The target is agmatine deiminase.

Target sequence: MSLARTPAALGYRMPAEWQPHAATWLTWPKDPATWPDRVPAVQEIFLQFIDALTPHERVCLLVDNADVAEDVRQRCHGRAARLEHLQLIPIETVDSWIRDYGPNFLLGPAQQLAFNHWRFNAWGGKYESLMRDASVPARLDELAGVMKFEPGLVLEGGSIDVNGAGTVLTTEQCLLHPNRNPGVTKADLEASLRAYLGVQQVVWLGEGIEGDDTDGHVDDITRFVGPDTIVTAVEDDPSDANHVPLRDNLARLRAARQPDGQPWRIVTLPMCGHVMADDERLPASYANFYIANDVLLAPVYGHANDAAATAILRDLFPTRRVVPILCEPLVWGMGSIHCVTQQQPHSL

Starting minibinder sequence: FPEPFDFSGSGEEFEKKAKAHLKELRKQVNEADLDKVSEKELEKVFEQLKQAVQYFASIENYETGQEANKAMLKVYQALDKKEKER

This is the structural model for those sequences.
């Protein structure tokens, strides 16, 4: 696509996650390869998402077929969910990581909806069967009348975070990894982020956390919580593998400046210790929260730091109800709340 | 297609002229077989629709901006088709 017809050239921008939503998109979890012996527990977590979200916005839930749609509807009976705001969409998928394979929504100057359809290669080819989910945005009839941009690069939604005011956060580990866009330079990636997200500034972090098979997605470590405010994970135990990378990220953020030259306001989040699947460390993080209309879905893991992390999020979002959700079963799939959610902004 | 309109003006009379131009441009976009329109001509129409969207958004007439955007999407899809065929 020519530069004259990119999102930025047409006045489209990716809005911040806290801006009003029309909907949250989810994909119903079903794959026992992703959640061994835990699919029912993960489905209960998704029912908690639906309970918390549907009072305040529409939920578009991808389900494999009409029988699954009916099962979900029945399981919502007697819960807090508002079924008039639950849209069940029959479409076959492999897995539930719609943050990464789903539409990257944009808003234009007349409040019109569009989206980027980034390429998805299952995090550098690590999960070949999951590559089939790359076609999901193209197969959604609900998006057929929505302007689509095709950047032609591999990018996952969890690798970026925007403040809606011209800045995107990302990591060198992920975007510069040779398994994503070989032969594409850092300068080329920055130009693409400006063109397709409508941002002016890219702030680069280094590495993500141990156990993260996404090659260090930013949504596990560092998030915007306001136009000038960043929350970032820290690990104070110098023997923990996460100590050095997370301290490097904090130092980078302290050295970075807003476009007007002002320092960022930085708030730290603790880590949640070693959350284990047998002998494997899971990439559990309190940063993998989801900001929605009137609520914030906050992952907790049964760790002593759960209360402190939740309290920090309540202080950062005093007008939202922070909903702590026990995500140990979910993170067995190698991601948490933000990784399975995708916001659609309110549009006219 | 109509002659290009200059969307850089302001005021109530200018808005009326801008709406009238957009109405005619939208009509012709909807009536045309865009596959048979040259890429060069489609680019001119696209630029006109982009300017219309920007103008009506700037005066908070989002309804008219959305109408311009629908026509712009049709032209965008036709341009994309021609680009992929090359």
């Amino acid at each position: 696509m020519s530069l004259a017809r990119t999102p930025a050239a047409l006045g489209y921008r990716m809005p911040a996650e806290w801006q009003p939503h029309a909907a949250t998109w989810l994909t119903w979890p079903k794959d026992p390869a992703t959640w061994p012996d835990r699919v029912p527990a993960v489905q209960e977590i998704f029912l908690q998402f639906i309970d918390a979200l549907t009072p305040h916005e529409r939920v578009c839930l991808l389900v494999d077929n009409a029988d699954v749609a009916e099962d979900v509807r029945q399981r919502c009976h007697g819960r807090a969910a508002r079924l008039e705001h639950l849209q069940l969409i029959p479409i076959e998928t492999v897995d539930s990581w719609i943050r990464d394979y789903g539409p990257n929504f944009l808003l234009g100057p007349a409040q019109q909806l569009a989206f980027n359809h980034w390429r998805f290669n299952a995090w550098g080819g690590k999960y070949e069967s999951l590559m089939r989910d790359a076609s999901v945005p193209a197969r959604l009839d609900e998006l057929a009348g929505v302007m689509k941009f095709e950047p032609g690069l591999v990018l996952e939604g969890g690798s970026i975070d925007v403040n809606g005011a011209g800045t995107v956060l990302t990591t060198e580990q992920c975007l510069l990894h040779p398994n994503r866009n070989p032969g594409v330079t850092k300068a080329d990636l920055e130009a693409s982020l400006r063109a397709y997200l409508g941002v002016q500034q890219v702030v680069w972090l280094g590495e993500g956390i141990e156990g993260d098979d996404t090659d260090g997605h930013v949504d596990d470590i560092t998030r915007f919580v306001g136009p000038d405010t960043i929350v970032t994970a820290v690990e104070d135990d110098p023997s923990d593998a996460n100590h050095v990378p997370l301290r490097d990220n904090l130092a980078r953020l302290r050295a970075a400046r807003q476009p007007d030259g002002q320092p960022w306001r930085i708030v730290t989040l603790p880590m949640c210790g070693h959350v284990m699947a047998d002998d494997e460390r899971l990439p559990a993080s309190y940063a993998n929260f989801y900001i929605a209309n009137d609520v914030l879905l906050a992952p907790v893991y049964g760790h002593a730091n759960d209360a402190a992390a939740t309290a920090i999020l309540r202080d950062l979002f005093p007008t939202r109800r922070v909903v702590p959700i026990l995500c140990e079963p979910l993170v067995w799939g190698m991601g948490s709340i933000h990784c399975v959610t995708q916001q659609q902004p309110h549009s006219l | 297609f109509p002659e290009p309109f200059d969307f850089s003006g302001s005021g109530e009379e200018f808005e009326k002229k801008a709406k009238a131009h957009l109405k005619e441009l939208r009509k012709q976009v909807n009536e045309a077989d865009l596959d048979k329109v040259s890429e060069k001509e489609l680019e001119k129409v696209f630029e006109q629709l982009k300017q219309a969207v920007q103008y009506f958004a700037s005066i908070e007439n989002y309804e008219t901006g959305q109408e311009a955007n629908k026509a712009m999407l049709k032209v965008y899809q036709a341009l994309d088709k021609k680009e992929k065929e090359r």

All structures and effects on binding described here are computed, and none has been measured in an experiment.

## Variant 1: His21Tyr

His21Tyr, in the binder's first helix, is predicted to be neutral. Neither histidine nor tyrosine keeps up a contact with the target, which probably explains why exchanging the rings matters so little. The starting design remains the incumbent, the best design so far.

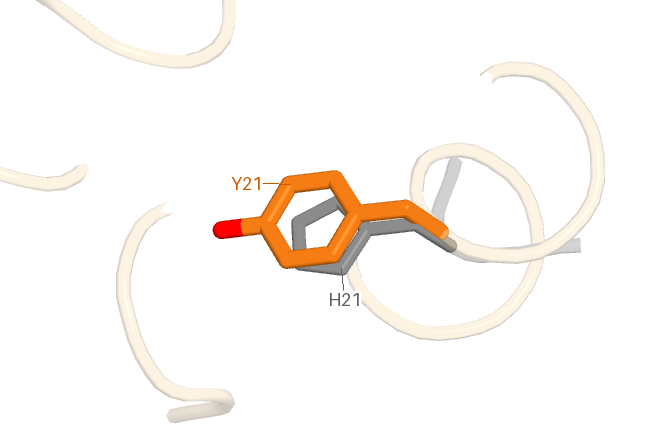
His21Tyr, with the old side chain in gray and the new one in orange; target residues, blue in close-ups, are too distant to appear here. Dashes in these pictures mark polar contacts in a single prediction; only those that persist from model to model count as bonds in the text.

## Variant 2: Tyr76Phe

Tyr76Phe, in helix 3, scores above the starting design and becomes the incumbent. Tyrosine rests against the target's Met1, Arg5, Met147 and Phe149 and hydrogen-bonds to the backbone of its Lys148. Phenylalanine gives up that bond but keeps the other contacts. This largely nonpolar patch may prefer a plain ring, since a hydroxyl's hydrogen bond does not always repay the cost of shedding water.

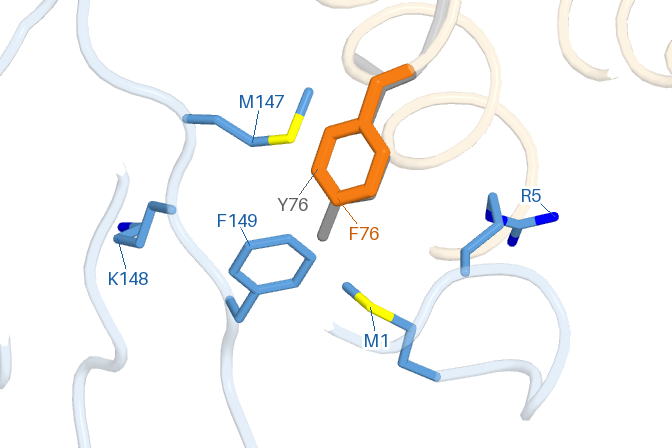
Tyr76Phe with target residues Met1, Arg5, Met147, Lys148 and Phe149.

## Variant 3: Val53Thr and Asn69Ala

Together, Val53Thr in helix 2 and Asn69Ala in helix 3 are predicted to stabilize the complex, and both are kept. Threonine, like valine, only grazes the target's Pro109, Ala110 and Gln112. Alanine loses asparagine's hydrogen bonds to target Tyr12 and Gln112 but still sits against Gln112. The contacts do not explain the gain. Alanine's preference for helices may contribute, though neither mutation is tested alone.

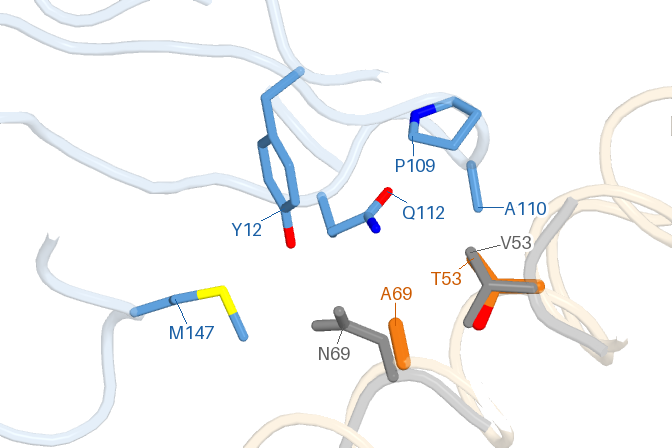
Asn69Ala and Val53Thr with target residues Tyr12, Pro109, Ala110, Gln112 and Met147.

## Variant 4: Ala57Val and Tyr62Thr

Combining Ala57Val in helix 2 with Tyr62Thr in helix 3 is expected to hurt badly, so the incumbent stays. Valine meets the target's Pro109 and Ala110 just as alanine does. Tyrosine, however, lies against target Ala110 and Leu348, whereas the shorter threonine only brushes Ala110. The binder's nearby Gln66 also loses its contact with target Gln112 and its hydrogen bonds to the backbone of Gln111 and Leu348. The ring may support this whole patch, although valine could share the blame.

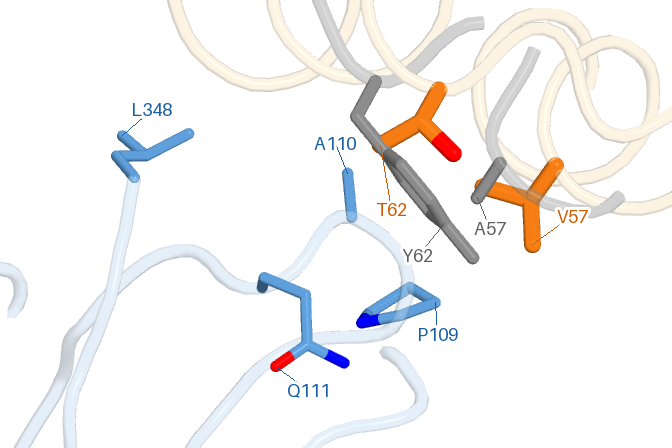
Ala57Val and Tyr62Thr with target residues Pro109, Ala110, Gln111 and Leu348.

## Variant 5: Gln66Ser and Lys84Met

For Gln66Ser and Lys84Met, both in helix 3, the predicted effect is strongly negative, and the pair is dropped. Glutamine hydrogen-bonds to the target backbone at Ala110, Gln111 and Leu348 and leans on Gln112 and Leu348. Serine seems too short for that job, making only faint contact with Ala110 and Leu348. Meanwhile, uncharged methionine loses lysine's salt bridge to target Glu150 and finds no lasting replacement. Either loss could matter.

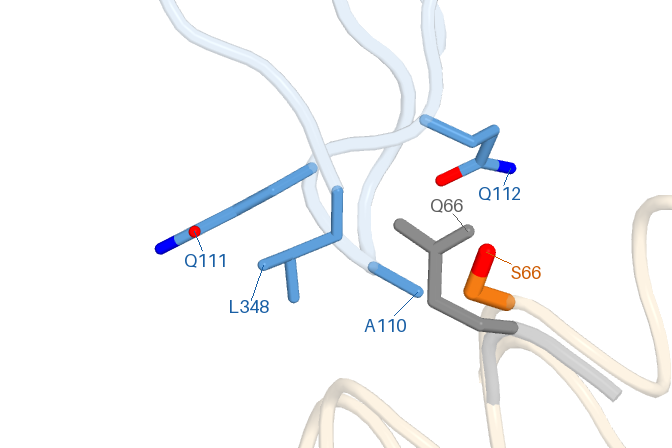
Gln66Ser with target residues Ala110, Gln111, Gln112 and Leu348.

## Variant 6: Ala57Glu

Ala57Glu scores far below the incumbent and is discarded. Alanine fits against Pro109 and Ala110 in a target loop. With glutamate, the binder cannot be placed reliably, so its new contacts are unknown. A long, charged side chain is plausibly hard to accommodate so close to these nonpolar residues.

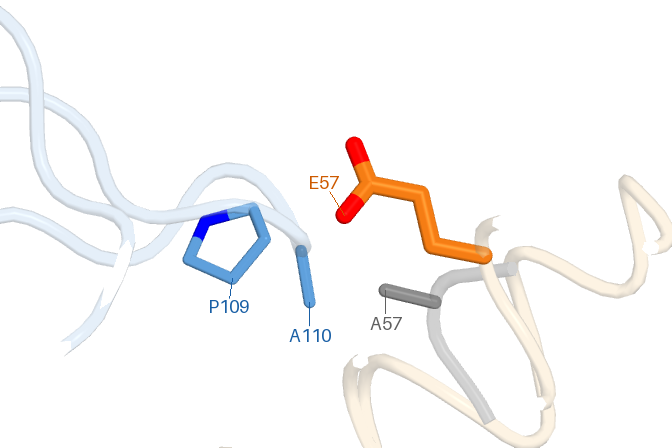
Ala57Glu beside the target's Pro109 and Ala110.

## Variant 7: Glu47Met and Lys50Met

The helix 2 pair Glu47Met and Lys50Met is predicted to be deleterious and is not kept. Binder position 47 has no persistent target contact before or after, and position 50 touches target Leu10 either way. The contacts offer no explanation, though removing charges about a helical turn apart might cost the binder a favorable internal interaction.

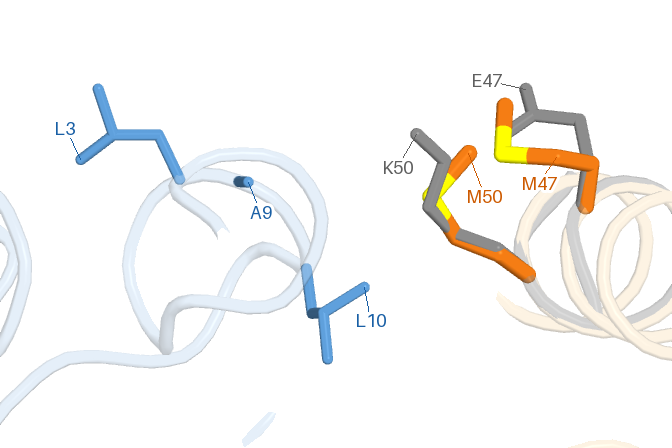
Lys50Met and Glu47Met with target residues Leu3, Ala9 and Leu10.

## Variant 8: Phe46Tyr

Phe46Tyr, in helix 2, is predicted to destabilize the complex severely, so phenylalanine stays. Its ring nestles against the target's Arg5 and Leu10, while the tyrosine variant yields no trustworthy bound arrangement. The only chemical difference is a hydroxyl, which may lack room or a hydrogen-bonding partner here.

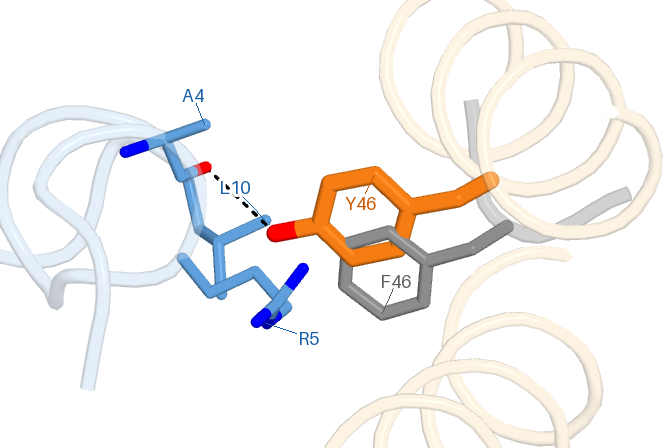
Phe46Tyr with target residues Ala4, Arg5 and Leu10.

## Variant 9: Glu43Asp and Met72Leu

With Glu43Asp in helix 2 and Met72Leu in helix 3, the design scores about level with the incumbent, and neither is adopted. Aspartate forms a salt bridge with target Arg5, which glutamate only skims in the incumbent. Leucine trades methionine's light contacts with target Tyr12, Gln112 and Met147 for a light contact with Leu10. The effects may cancel, or both may be small.

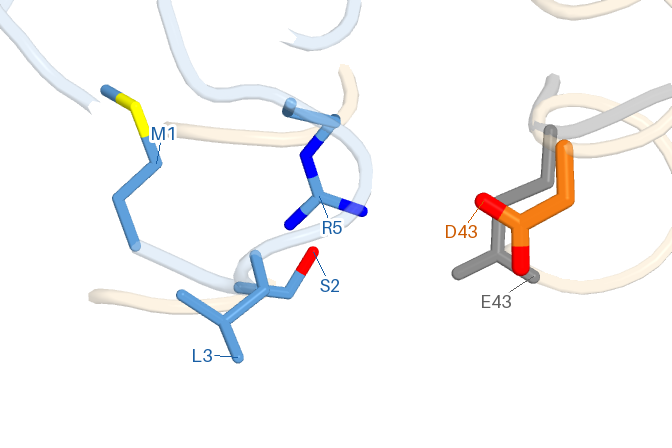
Glu43Asp with target residues Met1, Ser2, Leu3 and Arg5.

## Variant 10: Ser38Glu and Ala57Gly

Ser38Glu, in a binder loop, and Ala57Gly are jointly expected to help, making this the new incumbent. Position 38 has no stable target contact in either form. Glycine touches target Pro109 and Ala110 more lightly than alanine, but the binder's Gln54 now settles against Pro109. Removing a methyl group may let helix 2 sit more comfortably beside this loop, although the added charge at position 38 could also contribute.

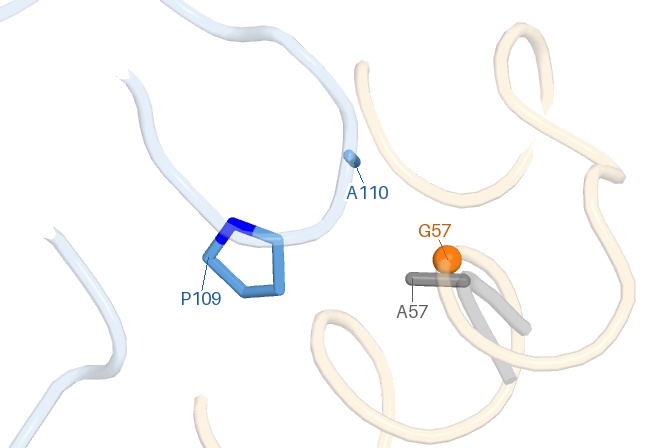
Ala57Gly beside the target's Pro109 and Ala110.

## Variant 11: Lys50Val

Lys50Val has no appreciable predicted effect, leaving the incumbent in place. Valine preserves lysine's contact with target Leu10, and the binder's Met72 gains firmer contact with target Tyr12. A positive charge at position 50 therefore seems dispensable in this design.

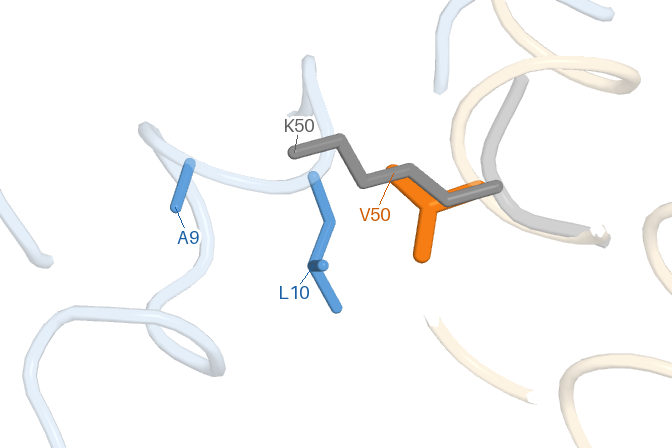
Lys50Val beside the target's Ala9 and Leu10.

## Variant 12: Gly57Trp and Gln66Tyr

Gly57Trp with Gln66Tyr is predicted to be highly deleterious, and both are rejected. The modeled complex is too uncertain for new contacts to be read. Tryptophan may crowd target Pro109 and Ala110, which even glycine brushes, while tyrosine is unlikely to reproduce glutamine's hydrogen bonds to the target backbone. Their separate costs are unknown.

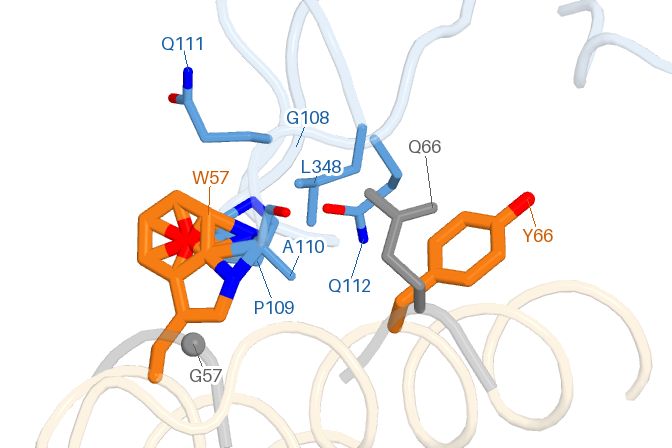
Gln66Tyr and Gly57Trp with target residues Gly108 through Gln112 and Leu348.

## Variant 13: Gly57Ala and Met72Ile

The variant carrying Gly57Ala and Met72Ile scores far below the incumbent and is set aside. Alanine restores closer contact with target Pro109 and Ala110. Isoleucine grazes target Leu10 and Met147, where methionine grazes Tyr12, Gln112 and Met147. Elsewhere, binder Lys50 parts from target Leu10, and binder Gln54 from target Pro109, suggesting that helix 2 shifts. Since earlier incumbents carry Ala57, isoleucine's branching near the backbone may add to the damage, but it is not tested alone.

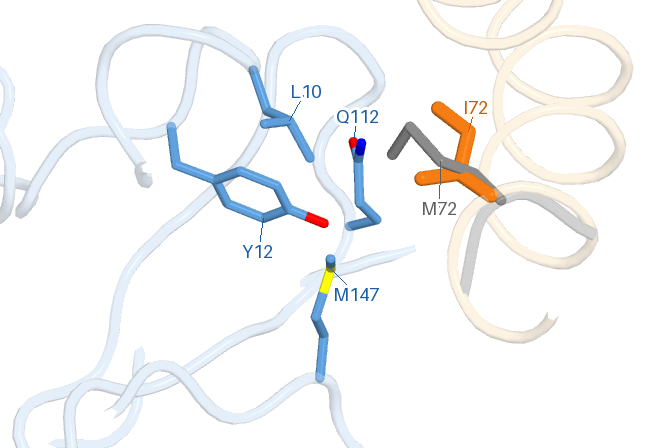
Met72Ile with target residues Leu10, Tyr12, Gln112 and Met147.

## Variant 14: Lys50Val and Gln54Lys

Pairing Lys50Val with Gln54Lys in helix 2 is predicted to be beneficial, and both carry forward. Valine again maintains the contact with target Leu10. Where glutamine rests only on target Pro109, the new lysine also reaches Leu10 and hydrogen-bonds to the backbone of Ala9. The binder's Thr53 gains firmer contact with Pro109 too. Because Lys50Val alone is neutral on the same incumbent, Gln54Lys probably supplies the gain, at least alongside valine.

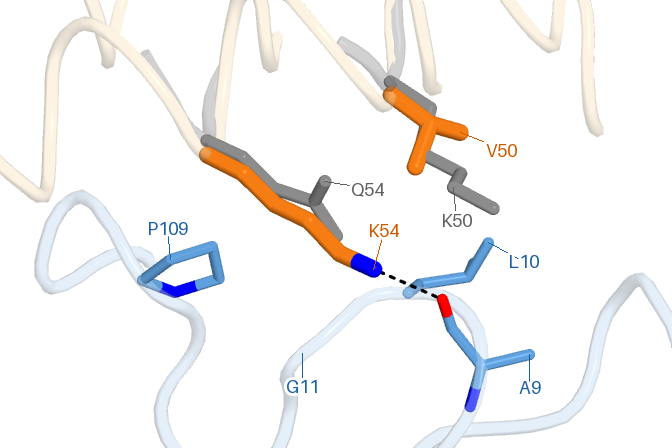
Gln54Lys and Lys50Val with target residues Ala9, Leu10, Gly11 and Pro109.

## The final design

Variant 14 is the best design overall, scoring far above the start with a confidently predicted interface. It carries Ser38Glu, Lys50Val, Val53Thr, Gln54Lys, Ala57Gly, Asn69Ala and Tyr76Phe.

Final sequence: FPEPFDFSGSGEEFEKKAKAHLKELRKQVNEADLDKVEEKELEKVFEQLVQATKYFGSIENYETGQEAAKAMLKVFQALDKKEKER

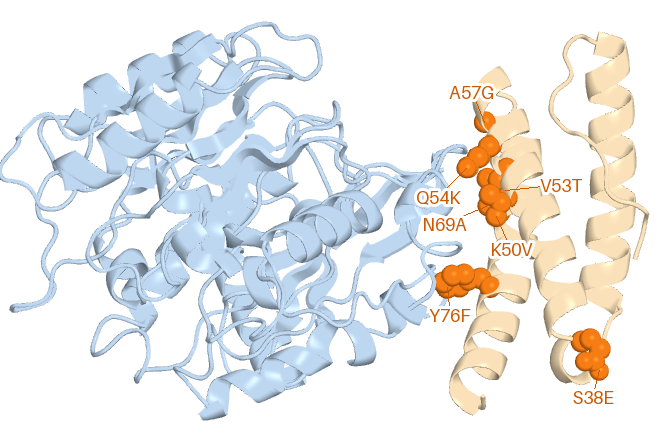
The final complex, with the target in pale blue, the binder in pale orange and side chains that differ from the start as orange spheres.

## What this target wants

The predictions favor an interface built on binder helices 2 and 3, with phenylalanine preferred over tyrosine at both 46 and 76. The first ring meets target Arg5 and Leu10, and the second meets Arg5, Met147 and Phe149. The binder's Met72 and Leu73 add nonpolar contact with target Met147, as its Leu79 does with target Arg5. Binder Glu83 and Lys84 form salt bridges to target Arg5 and Glu150, respectively, though their individual value is untested.

Around target residues 109 to 112 and Leu348, the favored designs keep a large ring at binder position 62 and a glutamine at 66 that can hydrogen-bond to the target backbone. They have small side chains nearby: threonine at 53, glycine at 57 and alanine at 69, each introduced as part of a pair. At 54, the predictions favor lysine, long enough to span target Pro109 and Leu10 and bond to the backbone of Ala9. Position 50 can cover Leu10 with either valine or lysine.

The predictions argue most directly against tyrosine at 46 and glutamate at 57. With less certainty, because the mutations come in pairs, they also discourage added bulk at 57, shrinking Tyr62, replacing Gln66, isoleucine at 72 and methionines at 47 and 50.